Interviewer: The surface this antibody covers on its target, a bacterial YlxP-like protein, spans helices, loops and the strands beside them.

The target sequence is: MKNNTCIIGSLVFEIEIPDAFSLKEKRRVLNSLKTKIKNKFNVSISEIGEKDIWNRSVLAVVTVSDSRNFVDEILQKVVNFFENFAYINILSIREEIL

The starting antibody is: VH: QVQLQQSRAELARPGASVKMSCKASGYTFTDYLYQWVKQRPGQALEWIGYINARYGKTKNNQKFKDKATLTADKSSSTAYMQLSSLTSDDSAVYYCARFGIENDYWGQGTTLTVSS VL: DIVLTQSPAILSVTPGDSVSLSCRASQSVDRFFHWYQQRSHESPRLLITYGTTLASGIPSRFSGNGSGTDFTLNINSVETEDFGMYFCQQLIFVPVTFGGGTKLEIK

The two are predicted to dock like this:
């Protein structure tokens, strides 16, 4: 008998926020990005690094599904969302599917 | 003092190309995105795209992806926009700008006239 | 694309009047929203940033309010130097878009 399938997808974004010159400005950008990501996709998102640097952040995004294709699709859509967010530049992306 | 100084007005023929410049001063050039905006007489502003001066990456309005090419030169602190295959519809004032959450700055504009 | 709809298109007033200009976005832009003034033959001048914050060097007779989709620029006691065009802008998603403008003119 097949056990339940659990596919976990993750993205780690290193980003730059070029026009942020305070933690307040950075927080405004990140809060909007995180809220919109959570509202649009079934994912969890958190800042996991560079929290004390005004113009940088490391953001982790995680999703789970019983379908690898669905996980792949969500991760791709999240990357596209980050690319279309006007206030950030993506410096690197690390993707894992477990 | 923060300043964006744009190149002089251009007169061009249809089918030609022009390259406009936007020289930044008064701050660290590589820390910002450089925006390009078109405005035809009596019309609204249209966003063309931006370039990240540090990494050379661009984001472009789909409308302009085959029209405008954005570059930057770190050594001269200058952003450039090249417009290709000019038509009369390209006659406009073109602004460079640095948008921000709390502040922005605009160049004085470069007028392009495309005529036969 | 996010469409910004400004109203009214033309606003005719006498110096000393107080006015409100409206801009409505087709979807939420949170507070990533600016107001600009543009006088004839000049580049845009930032008035209000982040929906409500008065830009540096801008007189306190200007104010902005709103978030999400509905934004207002207020000018208390219009002065002769205030006549010209006013544009709104969103900069949360590419393409960055601008409103069609409101012309503030002397009655």
């Amino acid at each position: 008998m097949k056990n339940n399938t659990c596919i976990i997808g993750s993205l780690v974004f290193e980003i730059e926020i070029p026009d942020a010159f305070s933690l307040k400005e950075k927080r405004r950008v990140l809060n909007s990005l995180k809220t919109k990501i959570k509202n649009k996709f079934n994912v969890s998102i958190s800042e996991i690094g560079e929290k004390d640097i005004w113009n940088r952040s490391v953001l982790a995004v995680v999703t789970v599904s019983d379908s690898r294709n669905f996980v792949d699709e969500i991760l791709q859509k999240v990357v596209n969302f980050f690319e279309n967010f006007a206030y950030i530049n993506i410096l690197s992306i690390r993707e894992e599917i477990l | 003092q923060v300043q964006l100084q744009q190149s002089r007005a251009e007169l061009a023929r249809p089918g030609a190309s022009v390259k406009m410049s936007c020289k930044a001063s008064g701050y660290t050039f590589t820390d910002y995105l450089y925006q390009w905006v078109k405005q035809r007489p009596g019309q609204a502003l249209e966003w063309i795209g931006y370039i990240n001066a540090r990494y050379g990456k661009t984001k472009n309005n789909q409308k302009f992806k085959d029209k405008a090419t954005l570059t930057a030169d770190k050594s001269s602190s200058t952003a450039y926009m090249q417009l290709s295959s000019l038509t009369s519809d390209d006659s406009a004032v073109y602004y460079c700008a640095r948008f921000g959450i709390e502040n922005d700055y605009w160049g004085q504009g470069t007028t392009l006239t495309v005529s036969s | 694309d996010i469409v910004l709809t400004q109203s009214p298109a033309i606003l005719s007033v006498t110096p000393g009047d107080s006015v409100s200009l409206s801009c409505r976005a087709s979807q939420s832009v949170d507070r990533f929203f600016h107001w600009y003034q543009q006088r004839s033959h000049e580049s845009p001048r930032l008035l209000i940033t982040y929906g409500t914050t008065l830009a540096s060097g801008i007189p306190s007779r200007f104010s902005g309010n709103g978030s999400g989709t509905d934004f207002t620029l207020n000018i208390n006691s219009v002065e002769t130097e205030d006549f010209g065009m006013y544009f709104c802008q969103q900069l949360i998603f590419v393409p960055v878009t601008f409103g069609g403008g409101t012309k503030l003119e002397i009655k």

Designer: Every structure and outcome here comes from computer prediction, not measurement. Numbering runs sequentially along each chain, and residues without a heavy-chain or light-chain label belong to the target. The baseline is the best design so far.

Interviewer: We begin with glycine in place of light-chain Asp30, which hydrogen-bonds to Ser32 and forms a salt bridge with Lys36. How does the interaction change?

Designer: It is predicted to diminish, so the baseline stays. No reliable pose emerges, but glycine has no side chain to make either bond.

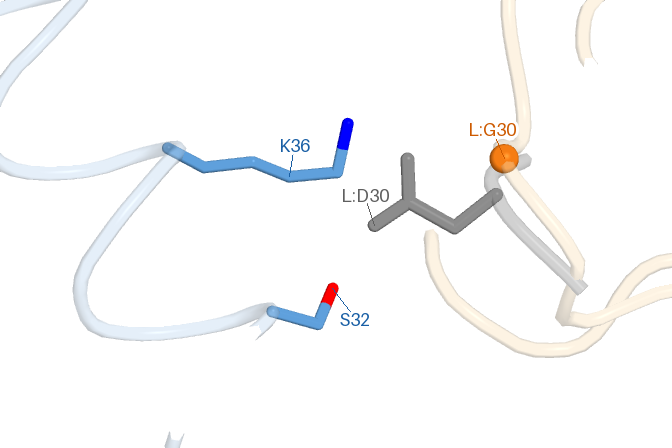
Glycine in place of light-chain Asp30, overlaid on the earlier pose near Ser32 and Lys36, with old side chains gray, new ones orange and target residues blue. In every panel, a dashed line is a polar contact in that particular model; the description keeps to bonds found in a majority of the models.

Interviewer: Does arginine in place of heavy-chain Leu33, which rests against Pro18, make the binder less effective?

Designer: No, more effective in the model, and it joins the baseline. Arginine keeps Pro18, contacts Tyr87, pairs with Asp19, and hydrogen-bonds to Asn89 and the Ala86 backbone. Its length and charged tip probably reach partners leucine cannot, outweighing two backbone bonds lost elsewhere.

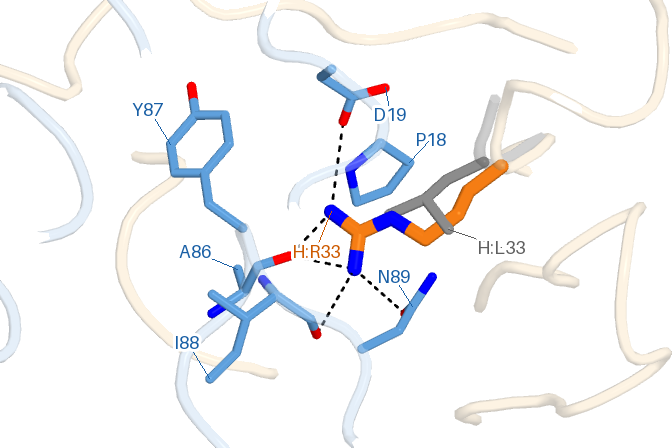
Arginine in place of heavy-chain Leu33, with Pro18, Asp19, Ala86, Tyr87 and Asn89.

Interviewer: Light-chain Phe93 lies against Lys36, Phe81 and Phe85. Is glutamate in its place an improvement or a regression?

Designer: A large predicted regression, and it is dropped. The pose becomes uncertain; a charge likely suits this aromatic patch poorly, even with a lysine nearby.

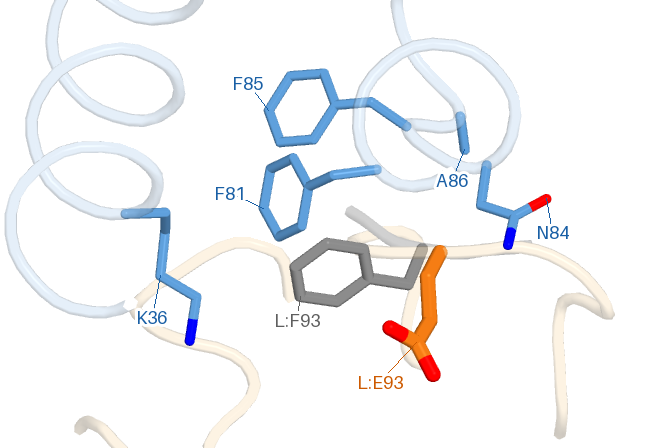
Glutamate in place of light-chain Phe93, with Lys36, Phe81 and Phe85.

Interviewer: Next comes glycine in place of heavy-chain Asp31, which grazes Pro18. The light chain takes tyrosine in place of Asp30, glutamate in place of Tyr50 and leucine in place of Phe93, at the contacts with Ser32 and Lys36, Arg28, and the aromatic patch respectively. Does it attach better?

Designer: No, it is expected to attach far less well, and all four are discarded. Without a dependable pose or these edits tested singly, blame cannot be assigned.

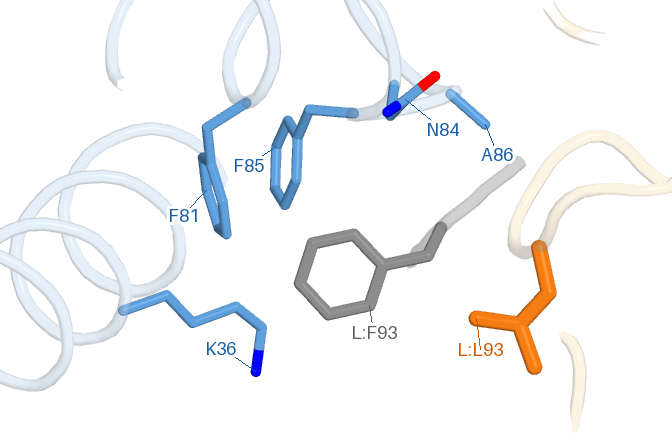
Leucine in place of light-chain Phe93, with Lys36, Phe81 and Phe85.

Interviewer: What does isoleucine in place of heavy-chain Tyr32, which touches Phe21, do to the interaction?

Designer: The model says it enhances it, so we keep it. Isoleucine still meets Phe21, heavy-chain Arg98 joins it there, and heavy-chain Lys57 regains a bond to the Ile90 backbone. The smaller side chain may let its neighbours settle closer.

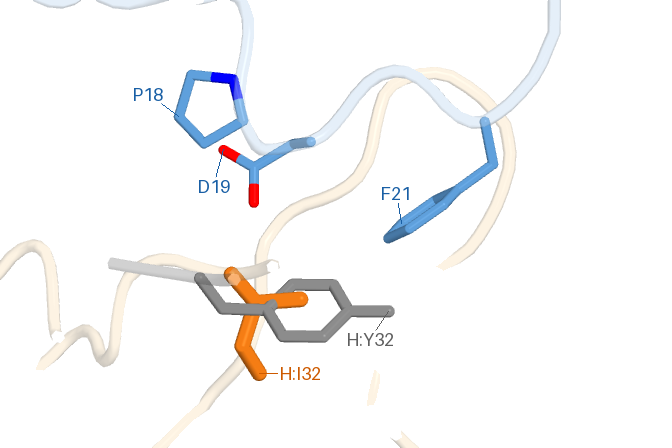
Isoleucine in place of heavy-chain Tyr32, with Pro18, Asp19 and Phe21.

Interviewer: Heavy-chain Glu102 pairs with Arg28 but sits near the like charge of Glu25. Is the binder less effective with serine in its place?

Designer: No, it is predicted to be more effective, and serine stays. It hydrogen-bonds to Glu25. Replacing repulsion with a bond seems worth more than the salt bridge.

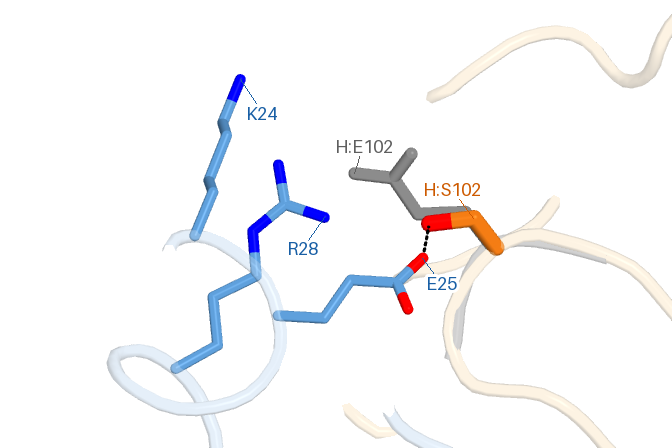
Serine in place of heavy-chain Glu102, with Glu25 and Arg28.

Interviewer: Now the heavy chain takes arginine in place of Tyr55, which contacts Glu16 and Leu91, and leucine in place of Lys57, which bonds to the Ile90 backbone. Improvement or regression?

Designer: A computed improvement, and both carry forward. Arginine keeps both contacts and adds a salt bridge to Glu16, despite nearby Arg56. Leucine only brushes Asn89, while heavy-chain Asn52 gains a bond to it. The salt bridge may help, but neither edit is isolated.

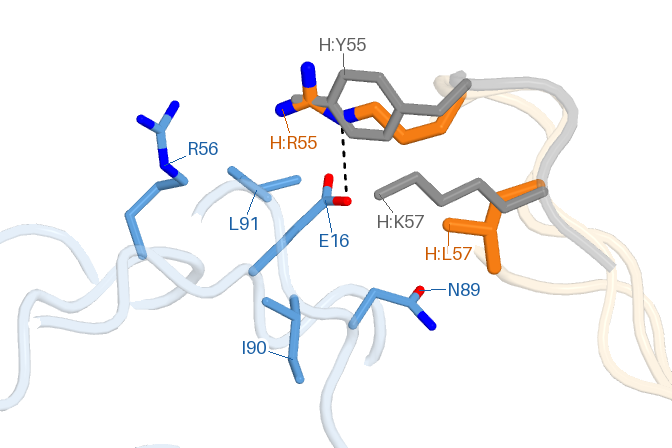
Arginine in place of heavy-chain Tyr55 and leucine in place of heavy-chain Lys57, with Glu16, Arg56, Asn89, Ile90 and Leu91.

Interviewer: Does it attach better with threonine in place of light-chain Asp30, the partner of Ser32 and Lys36?

Designer: No, far less well by prediction, so aspartate remains. Threonine bonds to Ser32 but merely leans on Lys36. In this setting, the salt bridge appears to matter.

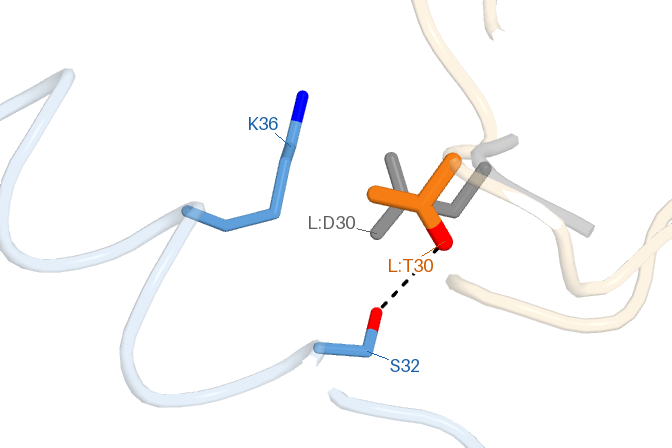
Threonine in place of light-chain Asp30, with Ser32 and Lys36.

Interviewer: Take serine in place of heavy-chain Arg54, which pairs with Glu16, plus threonine in place of light-chain Val94, which touches Asn84 and Ala86. How does the interaction respond?

Designer: It weakens in the model, and neither is kept. Serine hardly reaches Glu16, and heavy-chain Asn52 loses Asn89. Threonine retains Ala86 and a backbone bond to Asn84, but no longer packs against the latter. Either edit could be responsible.

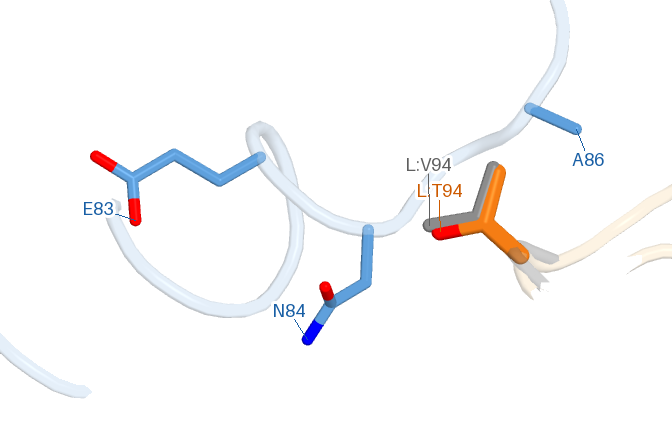
Threonine in place of light-chain Val94, with Glu83, Asn84 and Ala86.

Interviewer: Suppose threonine in place of light-chain Asp30, beside Ser32 and Lys36, comes with lysine in place of light-chain Arg31, which has no stable contact. Is that less effective?

Designer: Yes, far less, the prediction says, and the baseline holds. Threonine again lacks the salt bridge, and lysine finds no steady partner to compensate.

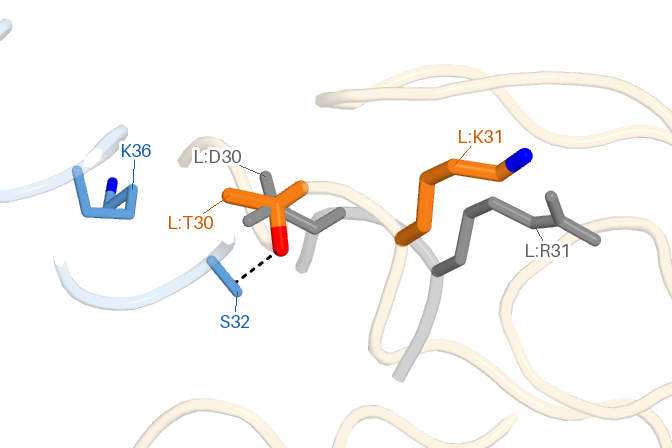
Threonine in place of light-chain Asp30 and lysine in place of light-chain Arg31, with Ser32 and Lys36.

Interviewer: Next is serine in place of heavy-chain Arg54, the Glu16 partner, with glutamine in place of light-chain Leu91, which lies against Tyr87. Improvement or regression?

Designer: A large modelled regression, so both go. Glutamine adds a hydrogen bond to Tyr87, but serine loses Glu16, heavy-chain Asn52 loses Asn89, and heavy-chain Gly100 loses its backbone bond to Tyr87. Both losing serine variants give up the same salt bridge, which is suggestive but not proof.

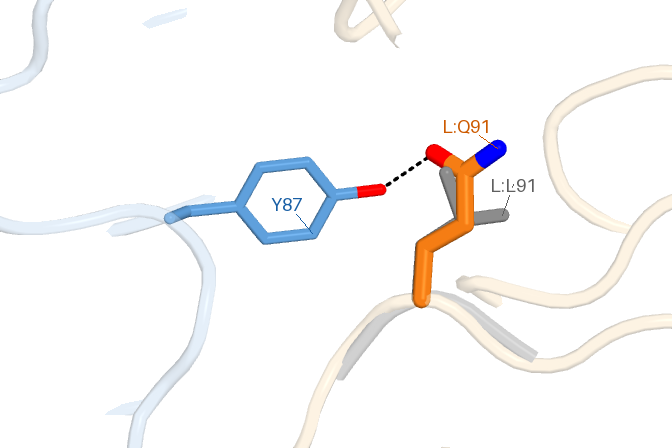
Glutamine in place of light-chain Leu91, with Tyr87.

Interviewer: Light-chain Phe32 covers Val29, Ser32 and Tyr87. With methionine in its place, does the binder attach better?

Designer: No, less well in the prediction, and phenylalanine stays. Methionine holds only Tyr87, and heavy-chain Gly100 again loses its bond. The slimmer side chain probably covers too little of the helix here.

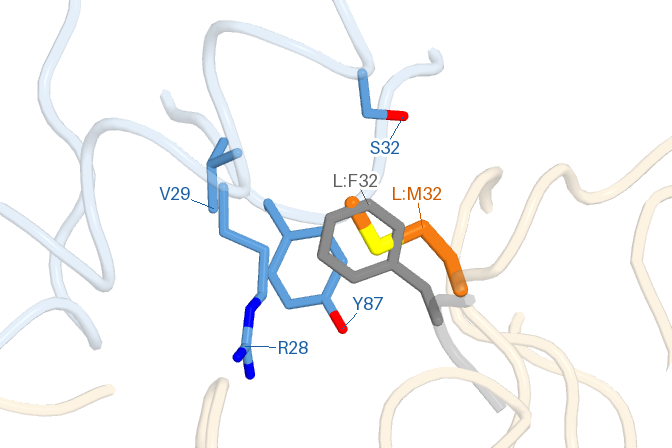
Methionine in place of light-chain Phe32, with Val29, Ser32 and Tyr87.

Interviewer: Now histidine in place of heavy-chain Ile32, at Phe21. The light chain takes threonine in place of Asp30, at Ser32 and Lys36; methionine in place of Phe32, at Val29, Ser32 and Tyr87; and glutamine in place of Leu91, at Tyr87. What happens to the interaction?

Designer: It is predicted to strengthen, and all four enter the baseline, although three come from losing rounds. Histidine keeps Phe21, threonine bonds to Ser32 and touches Thr35, and methionine now covers all three of phenylalanine's partners. Glutamine and light-chain His34 bond to Tyr87, and light-chain Gln27 to Lys36, while heavy-chain Gly100 and Ser102 each lose a bond. The light chain may repack cooperatively, but no single edit can take credit.

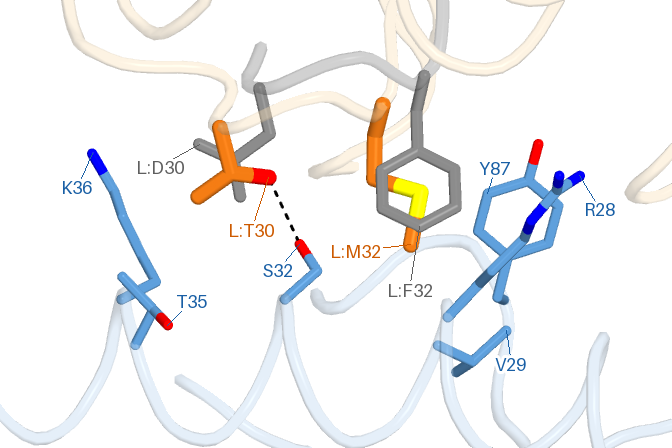
Methionine in place of light-chain Phe32 and threonine in place of light-chain Asp30, with Val29, Ser32, Thr35, Lys36 and Tyr87.

Interviewer: The heavy chain next takes glutamate in place of Asp31, at Phe21; lysine in place of Leu57, at Asn89; and tyrosine in place of Phe99, which skims Asp19 and Tyr87. Add tyrosine in place of light-chain Phe93, on the aromatic patch. Less effective?

Designer: Yes, far less by prediction, and none is retained. No trustworthy pose remains to explain why.

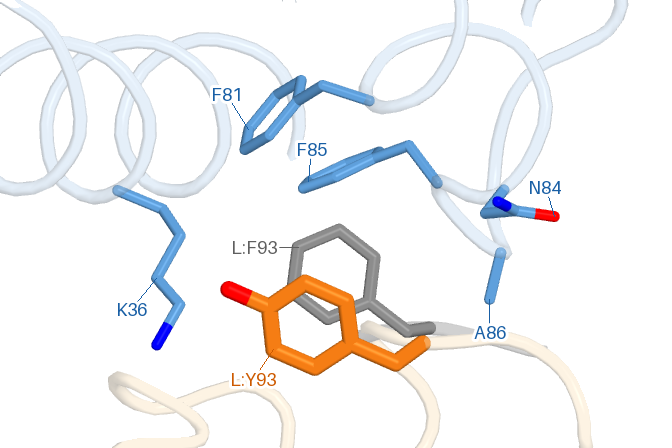
Tyrosine in place of light-chain Phe93, overlaid on the earlier pose near Lys36, Phe81, Asn84 and Phe85.

Interviewer: Is leucine in place of heavy-chain Asp31, which rests on Phe21, an improvement or a regression?

Designer: A predicted regression, so aspartate stays. Leucine only grazes Pro18 and Phe21, so its hydrophobic surface apparently buys little packing.

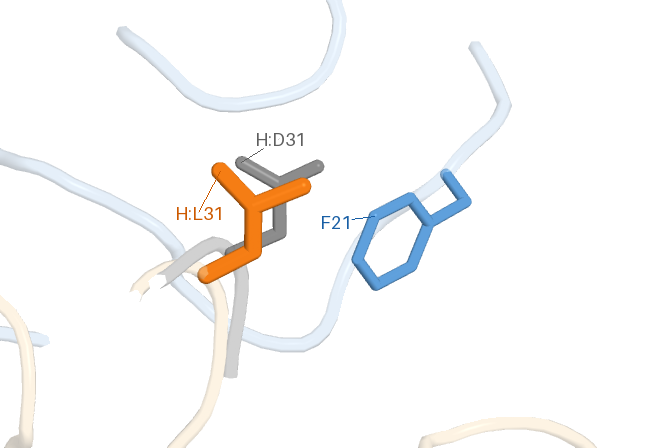
Leucine in place of heavy-chain Asp31, with Phe21.

Interviewer: Does it attach better with tryptophan in place of light-chain Gln91, which touches and hydrogen-bonds to Tyr87?

Designer: No, far less well in the model, and it is rejected. Tryptophan contacts Ala86 and Tyr87 but loses the bond. Heavy-chain Tyr50 and Asn52 also lose their bonds to Asn89, and the latter its bond to Glu16, suggesting the bulk shifts the interface.

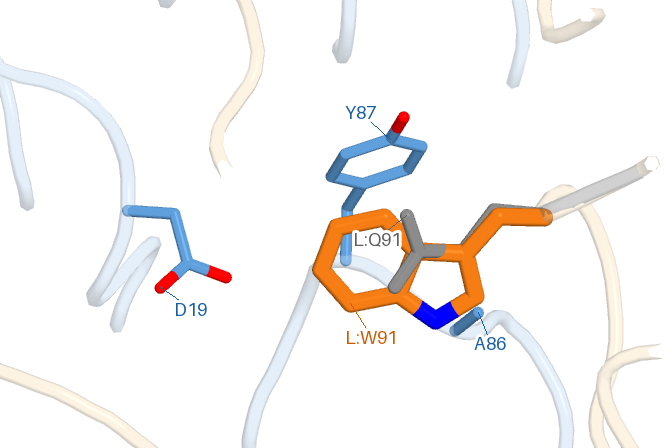
Tryptophan in place of light-chain Gln91, with Ala86 and Tyr87.

Interviewer: Light-chain Ser28 bonds to Lys36 through its backbone. How does arginine in its place alter the interaction?

Designer: The predicted interaction is greatly diminished, so serine remains. The pose is unresolved, though repulsion from Lys36 is plausible.

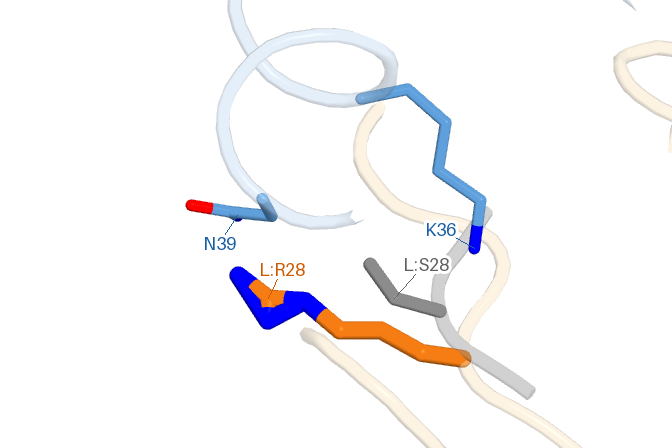
Arginine in place of light-chain Ser28, overlaid on the earlier pose near Lys36 and Asn39.

Interviewer: Which design comes out best?

Designer: The baseline from the round introducing heavy-chain His32. It is predicted to bind far better than the start, with a confidently modelled interface.

Its sequence is: VH: QVQLQQSRAELARPGASVKMSCKASGYTFTDHRYQWVKQRPGQALEWIGYINARRGLTKNNQKFKDKATLTADKSSSTAYMQLSSLTSDDSAVYYCARFGISNDYWGQGTTLTVSS VL: DIVLTQSPAILSVTPGDSVSLSCRASQSVTRMFHWYQQRSHESPRLLITYGTTLASGIPSRFSGNGSGTDFTLNINSVETEDFGMYFCQQQIFVPVTFGGGTKLEIK

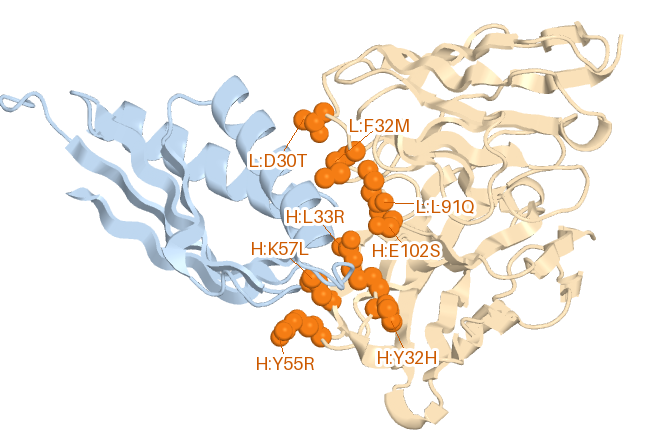
The final complex, with the target pale blue, the binder pale orange and side chains differing from the start as orange spheres.

Interviewer: What does this target want from a binder?

Designer: The predictions favor positive charge facing Asp19 and Glu16, from heavy-chain Arg33, Arg54 and Arg55, and a small neutral hydrogen-bonder, heavy-chain Ser102, beside Glu25. They favor phenylalanine at light-chain 93 against Phe81 and Phe85, and packing on Phe21 from heavy-chain 31 and 32. Tyr87 is central, surrounded by heavy-chain Arg33 and Ile101 and light-chain Met32, His34 and Gln91, which mix packing with hydrogen bonds. Light-chain Ile92 and Val94 add backbone bonds to Ala86 and Asn84.

They disfavor acid beside Glu25 or in the aromatic patch, leucine at heavy-chain 31, tryptophan at light-chain 91 and arginine at light-chain 28. Light-chain Thr30 and Met32 each lose alone and are favored only in the combination with light-chain Gln91 and heavy-chain His32, so judge those positions together.